# Shaping a nanobody against riboflavin kinase

Our target is riboflavin kinase from the Microgenomates group.

Target sequence: MINRWFREKVVKGDGSGKKIGFPTLNLDKQKLEGKIKEGIYACLVRYKKKVYPGVLFYGPRLVKRESHNVLEIYVIDFDKNIYGRKIEYKVKNFIRKVKNFKGTKELREEIAKDVAKTLKLLTNTKV

Starting nanobody, numbered sequentially along the chain: QVQLQESGGGLVQAGGSLRLSCAASGSLSSFTVVGWYRQAPGKQREFVAISIRGTPYYAGSVKGRFTISRDNAKNTVYLQMNSLEPEDTAVYYCNVNRGLRQYWGQGTQVTVSA

Predicted structure:
Amino acid sequence: MINRWFREKVVKGDGSGKKIGFPTLNLDKQKLEGKIKEGIYACLVRYKKKVYPGVLFYGPRLVKRESHNVLEIYVIDFDKNIYGRKIEYKVKNFIRKVKNFKGTKELREEIAKDVAKTLKLLTNTKV
Amino acid sequence: QVQLQESGGGLVQAGGSLRLSCAASGSLSSFTVVGWYRQAPGKQREFVAISIRGTPYYAGSVKGRFTISRDNAKNTVYLQMNSLEPEDTAVYYCNVNRGLRQYWGQGTQVTVSA
Repeated sequence: MINRWFREKVVKGDGSGKKIGFPTLNLDKQKLEGKIKEGIYACLVRYKKKVYPGVLFYGPRLVKRESHNVLEIYVIDFDKNIYGRKIEYKVKNFIRKVKNFKGTKELREEIAKDVAKTLKLLTNTKV
Repeated sequence: QVQLQESGGGLVQAGGSLRLSCAASGSLSSFTVVGWYRQAPGKQREFVAISIRGTPYYAGSVKGRFTISRDNAKNTVYLQMNSLEPEDTAVYYCNVNRGLRQYWGQGTQVTVSA
């Protein structure tokens, strides 16, 4: 399976996550492509020897009517601008399939549920 | 270690209001995610309200009726519950999160009579 750390450079996205209150790290998907199905996952993120819980999005951004897959991570308790820097991530639990939403309010509510589930799933995880 | 103590539960008639409090033994300012969950008899614990970096989110069944807030100076998280319905009867739990650590209170009973 993919029980390993991947190292990727954080690239600039279109900022849509920030506009809805969930700023995301945008990452190159190539090392992950074909290894997991599209969906929302709990993940771990490591930066400068600290580890954070994260909500990983791998798939098309259906609310933007996109068909190509993107890889984005909302890092919980992380409030740093690190564009151009490298992070490591490890995929953990599958949470749900990618969904389309009527609007940004419904999207924000679902992401908040993903955060709650991620924190429960990752409680006391050793790194 | 942070200890959480809920209070403010009790028996109330449908249509009534209650305010739950969750007192923390340490500083709440370091927790970016705080929340309220509930568990009715024979059911799984379910999400009620969560505050992420100060922005509140609610379960659909309580939206417009419940309000989560916190006062970092008092190290307390609140849940204002208005227009209570018998279906809101449950044990309510406070939860706070920092990184990979989470803390839970012991719960407070809320009973809403018809």

Every structure here is computed, and every verdict on binding comes from a prediction, not a measurement.

## CDR3 and CDR1 around the target's Asp77

We begin with two swaps in the binder's CDR3, Gly99 to Arg and Arg101 to Asp. For binding to the target, the pair is predicted to be beneficial. Gly99 offers only a backbone hydrogen bond to the target's Asp77. Arginine keeps that bond and lays its long side chain against the target's Lys50, Tyr52 and Asp77. Position 101 makes no lasting contact either way, so Arg99 looks the likelier contributor, though this round cannot separate them. Both enter the parent sequence, the best design so far, on which each new round builds.

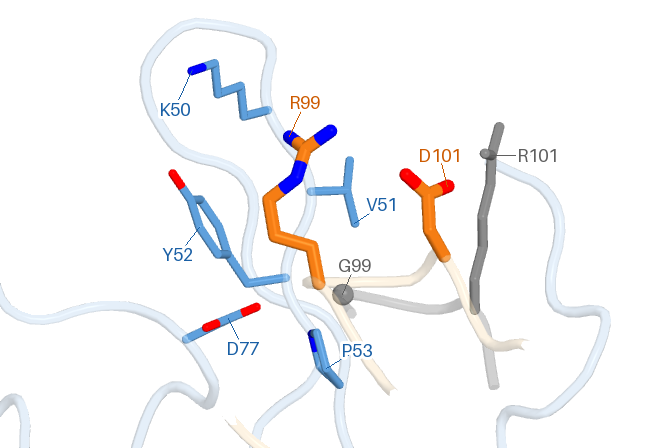
Gly99 to Arg and Arg101 to Asp, with old side chains in gray, new ones in orange, and target residues, including Lys50, Tyr52 and Asp77, in blue. Throughout, dashed lines are the polar contacts of just the one model drawn; only those that persist from model to model count as bonds in the text.

Next comes Phe31 to Lys, in CDR1. This variant, modelled in complex with the target, is seemingly a stronger binder. The phenylalanine has no steady partner, whereas lysine lies along the target's Asp77, Phe78 and Asp79 and forms a salt bridge with Asp77. A positive charge plausibly suits this acidic loop, even though some hydrogen bonds elsewhere disappear. We keep Lys31.

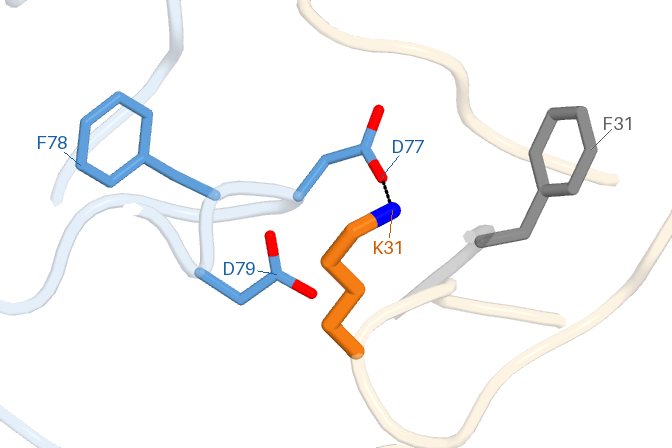
Phe31 to Lys beside the target's Asp77, Phe78 and Asp79, with the old binder laid onto the new pose.

## CDR2 between the target's Phe22 and a helix

Now take Ile52 to Val together with Thr55 to Val. Carrying both, the binder improves on the parent sequence in predicted binding. Position 52 still meets the target's Phe22 and Ala112 and now touches Val115. Position 55 stays against the target's Arg108, Glu109 and Ala112 and adds Phe22. Trading threonine's hydroxyl for a methyl may suit that aromatic ring, but neither swap is tested alone. Both go forward.

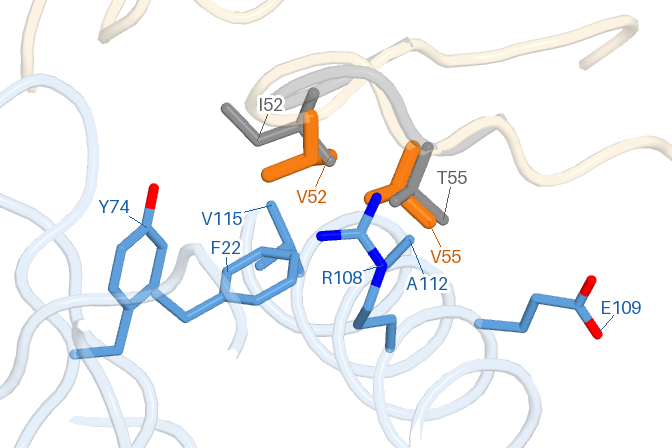
Ile52 to Val and Thr55 to Val among the target's Phe22, Arg108, Glu109, Ala112 and Val115.

## CDR3 on the strands, CDR1 on the acidic loop

This round changes Leu100 to Phe in CDR3. With that swap in place, the binder is expected to hold the target about as before. Leucine rests on the target's Val51 and Pro53, and the ring also reaches Leu44, Tyr52, Leu122 and Thr123. Notice that touching more surface need not improve the prediction. Leu100 stays.

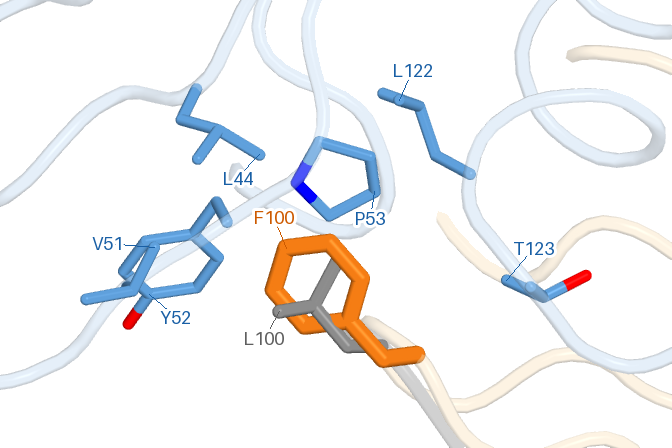
Leu100 to Phe, with the target's Leu44, Val51, Tyr52, Pro53, Leu122 and Thr123.

Back in CDR1, we try Lys31 to Met. The computed effect is reduced target engagement relative to the parent sequence. Methionine is also long and flexible, but it cannot form the salt bridge to the target's Asp77, and here it loses steady contact with the loop altogether. That suggests the charge matters, and we retain lysine.

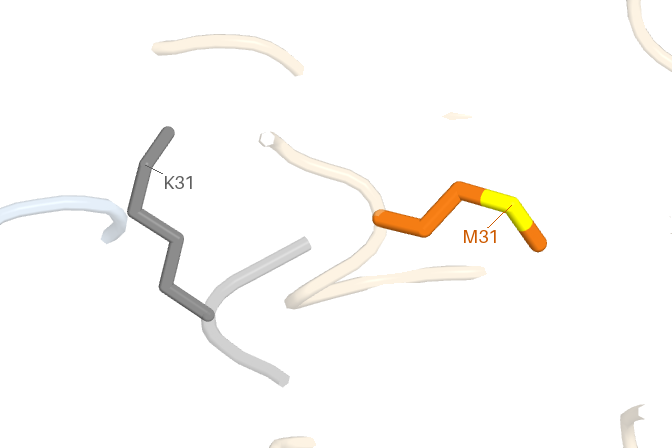
Lys31 to Met, with the old binder laid onto the new pose and no target residue near enough to draw.

What about Leu100 to Pro? For predicted binding, it is very harmful. Proline only grazes the target's Val51 and Pro53, where leucine sits snugly, and the binder's Lys31 loses its salt bridge. Proline's short ring restricts the backbone, so it may distort CDR3 as well as giving up packing. We leave it behind.

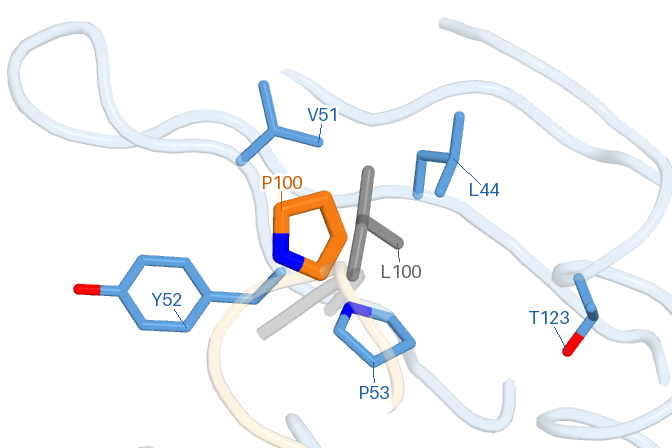
Leu100 to Pro near the target's Val51, Tyr52 and Pro53.

## CDR2 positions 52 to 56

The next round pairs Val52 to Ile with Arg53 to Gly. In the modelled complex, this variant appears to be a weaker binder. Ile52 keeps valine's contacts and adds the target's Tyr74. Arg53, however, hydrogen-bonds to the backbone of the target's Gly21 and leans on Phe22, Pro23 and Tyr74, and glycine gives all that up. The binder's Lys31 also loses its salt bridge. The missing arginine is the likelier cause, and neither swap is kept.

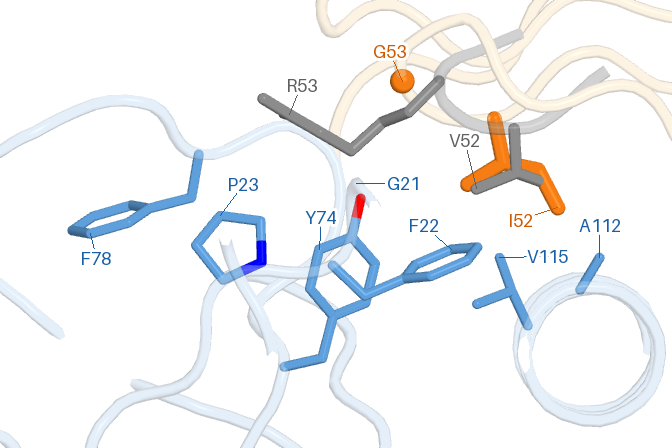
Val52 to Ile and Arg53 to Gly, with the target's Gly21, Phe22, Pro23 and Tyr74.

Now we pair Val52 to Ser with Arg53 to Gly. Carrying these, the binder is greatly impaired in predicted binding against the parent sequence. Again the arginine's packing and the Lys31 salt bridge go, and serine keeps only the target's Val115, losing Phe22 and Ala112. Since both rounds share Gly53, the steeper fall suggests that position 52 needs nonpolar bulk, at least in that background. The parent sequence stands.

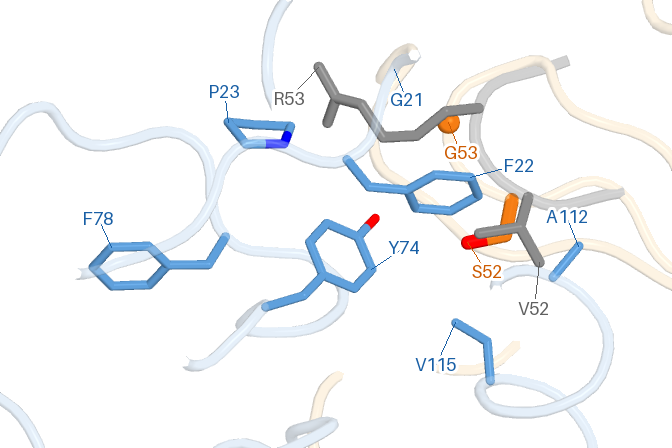
Val52 to Ser and Arg53 to Gly, with the target's Gly21, Phe22, Tyr74, Ala112 and Val115.

A little further along, we change Pro56 to Ile. Once that swap is made, the binder is predicted to bind much as before. Proline merely brushes the target's Glu109 and Ala112, and isoleucine brushes only Glu109. Neighboring contacts shuffle, with the binder's Arg53 trading its hydrogen bond to the target's Gly21 for bonds to Tyr74 and the Phe78 backbone. We stay with proline.

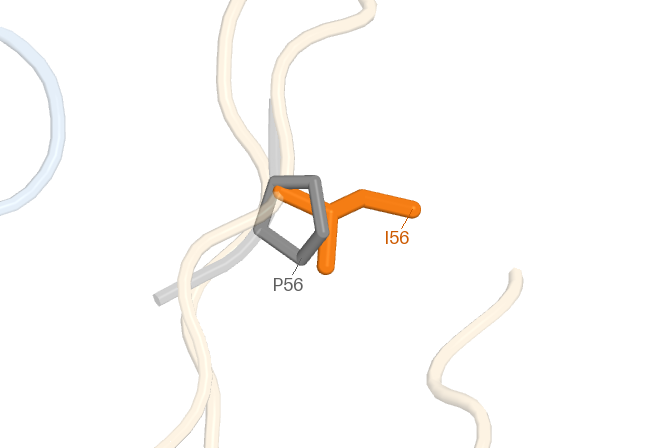
Pro56 to Ile, with no target residue close enough to show.

Then we try Pro56 to Ala. Computed target engagement is comparable to that of the parent sequence. Alanine also just skims the target's Glu109, and the binder's Arg53 switches partners in the same way. Position 56 seems tolerant because its side chain hardly meets the target. Again proline remains.

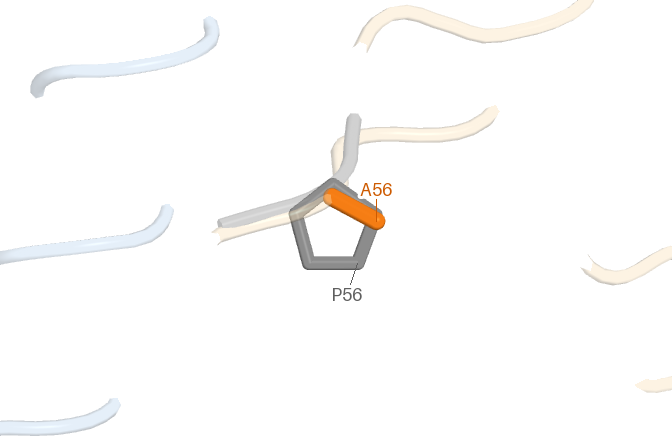
Pro56 to Ala, with no target residue within drawing range.

## Across the three loops

We return to CDR3 for Asn97 to Glu and Arg99 to Asp. For binding, this pair is predicted to be severely harmful. In the parent sequence, Asn97 rests on the target's Leu119, and Arg99 bonds through its backbone to the target's Asp77. The variant cannot be placed reliably on the target, so we have no new contacts to read. One acid beside a leucine and another near an aspartate could both be unfavorable, but that is conjecture. We keep neither.

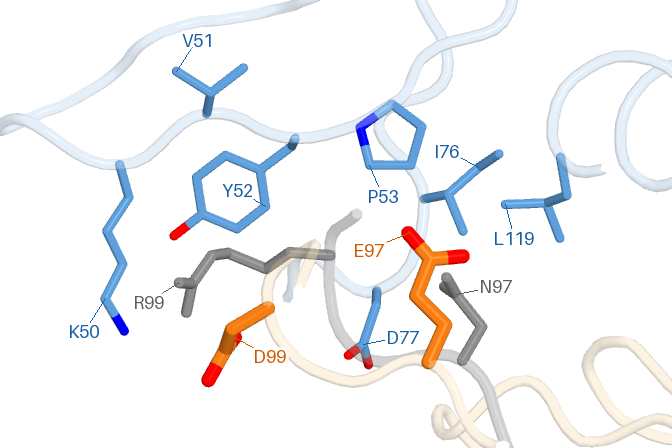
Asn97 to Glu and Arg99 to Asp, with the target's Lys50, Tyr52, Asp77 and Leu119.

Next are Tyr57 to Glu in CDR2 and Arg98 to Tyr in CDR3. Modelled with the target, the variant looks a much weaker binder. Tyr57 spans the target's helix at Ala112, Lys113 and Ala116, while glutamate touches only Lys113. Position 98 scarcely reaches the target's Asp77 in either form, and the binder's Lys31 loses its salt bridge. Losing the ring's broad cover of the helix is a plausible cause, though the swap at 98 may share the blame. Both are dropped.

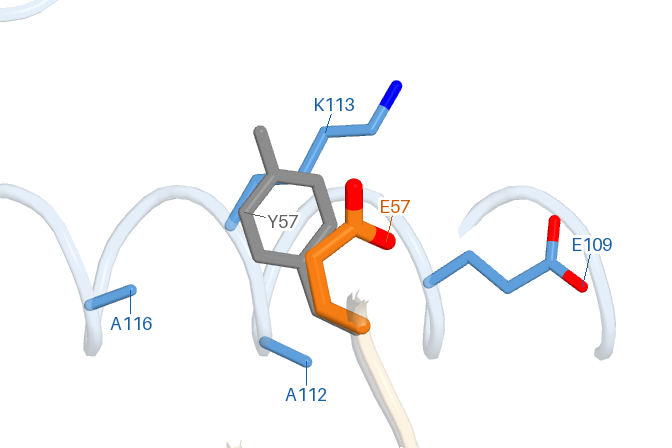
Tyr57 to Glu beside the target's Glu109, Ala112, Lys113 and Ala116.

Now we combine Lys31 to Met with Tyr57 to Thr. With these swaps, the binder falls below the parent sequence in predicted binding. This time methionine does lie along the target's Asp77, Phe78 and Asp79, but it still offers no charge. The short threonine only grazes the target's Lys113. Either loss could contribute, and we carry neither swap forward.

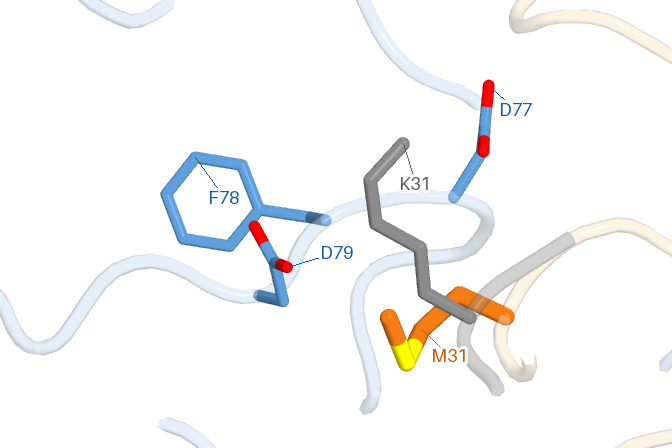
Lys31 to Met beside the target's Asp77, Phe78 and Asp79.

Within CDR2, we try Ile50 to Glu and Arg53 to Lys. With both in place, the binder is expected to hold the target far more loosely. Glutamate still touches the target's Ala116, but sets a charge against a methyl group. Lysine preserves arginine's charge, yet loses the hydrogen bond to the target's Gly21 and hardly meets Pro23 or Tyr74. The binder's Lys31 salt bridge goes too. Charge alone may not be enough at 53, though the two effects are entangled. We discard the pair.

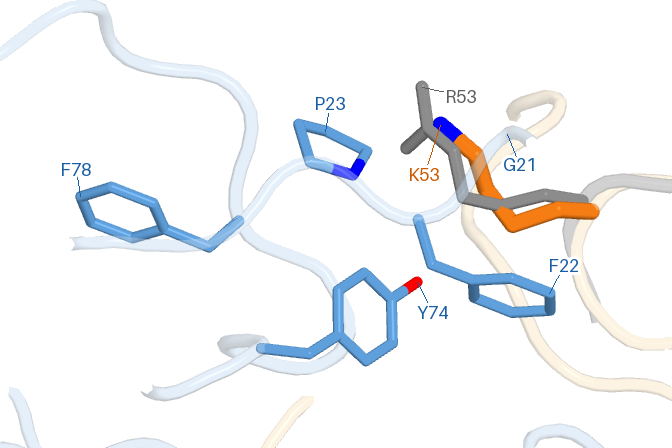
Arg53 to Lys near the target's Gly21, Phe22, Pro23 and Tyr74.

In CDR3, we now change Arg99 to Val on its own. The predicted effect is reduced engagement of the target. Valine keeps the packing against the target's Lys50 and Tyr52 and the backbone bond to Asp77, and even removes a like charge near Lys50. So the local contacts do not explain the result. The binder's Lys31 does lose its salt bridge, which hints at an indirect effect. Arg99 stays.

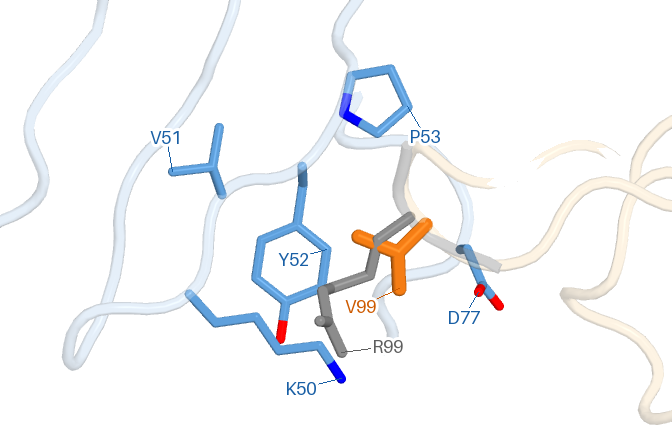
Arg99 to Val, with the target's Lys50, Tyr52 and Asp77.

Another CDR2 round brings Arg53 to Ile and Tyr57 to Asp. For computed binding, the combination is very damaging. Isoleucine still meets the target's Phe22 and Tyr74, but loses Pro23 and the bond to Gly21. Aspartate retains only the target's Lys113, and the binder's Lys31 comes away from the target's Asp77 and Phe78. Shorter side chains probably cannot span these surfaces as the originals do. Neither is kept.

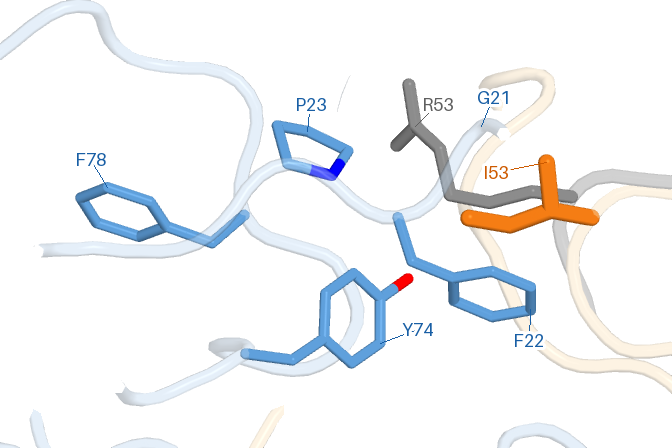
Arg53 to Ile near the target's Gly21, Phe22, Pro23 and Tyr74.

Now consider Ile50 to Asp in CDR2 with Leu100 to Tyr in CDR3. As modelled, this variant seems a far weaker binder. In the parent sequence these positions rest on the target's Ala116 and on Val51 and Pro53, respectively, but the variant settles into no trustworthy pose. Since phenylalanine is tolerated at 100, we might suspect the acid at 50, although tyrosine's hydroxyl could also matter. Both swaps are set aside.

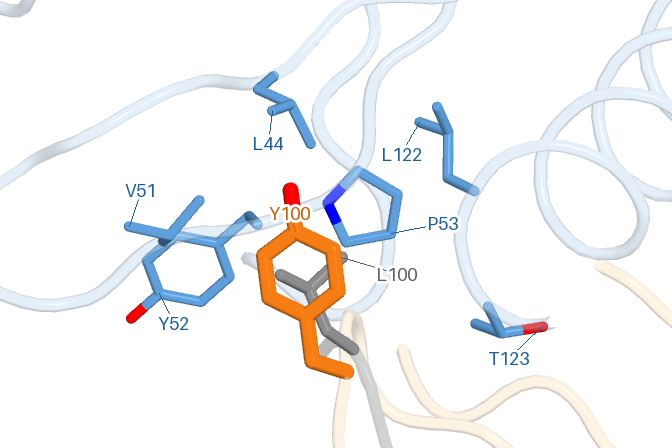
Leu100 to Tyr, with the variant laid onto the parent sequence's pose near the target's Leu44, Val51, Pro53 and Leu122.

## The whole interface

The best design overall is the parent sequence left by the third round, carrying Phe31 to Lys, Ile52 to Val, Thr55 to Val, Gly99 to Arg and Arg101 to Asp. It is predicted to bind far better than the start, and its interface is modelled with confidence.

Final sequence: QVQLQESGGGLVQAGGSLRLSCAASGSLSSKTVVGWYRQAPGKQREFVAISVRGVPYYAGSVKGRFTISRDNAKNTVYLQMNSLEPEDTAVYYCNVNRRLDQYWGQGTQVTVSA

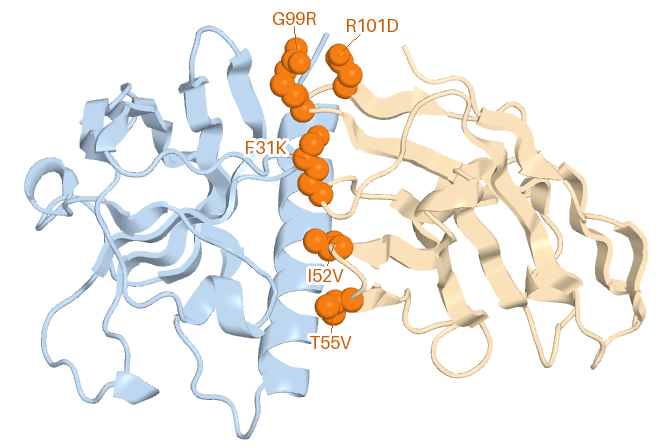
The whole final complex, with the target in pale blue, the binder in pale orange, and side chains that differ from the start as orange spheres.

So what does this target want? At its acidic loop, the predictions favor lysine at binder position 31, whose salt bridge to the target's Asp77 disappears in many of the poorer variants, even when the swap lies elsewhere. They also prefer arginine to valine at binder position 99.

Around the target's Phe22 and the neighboring helix, they favor a binder with compact nonpolar side chains at 50, 52 and 55, an arginine at 53 that both packs and hydrogen-bonds, and a tyrosine at 57, although these preferences come from paired swaps. Against the target's Val51 and Pro53, either leucine or phenylalanine serves at binder position 100. The binder's position 56 accepts proline, alanine or isoleucine.

The predictions argue against proline at binder position 100 and against removing the charge at 31. With the caution that paired swaps require, they also disfavor serine at 52, replacing Arg53 or Tyr57, and acids at binder positions 50, 57, 97 and 99.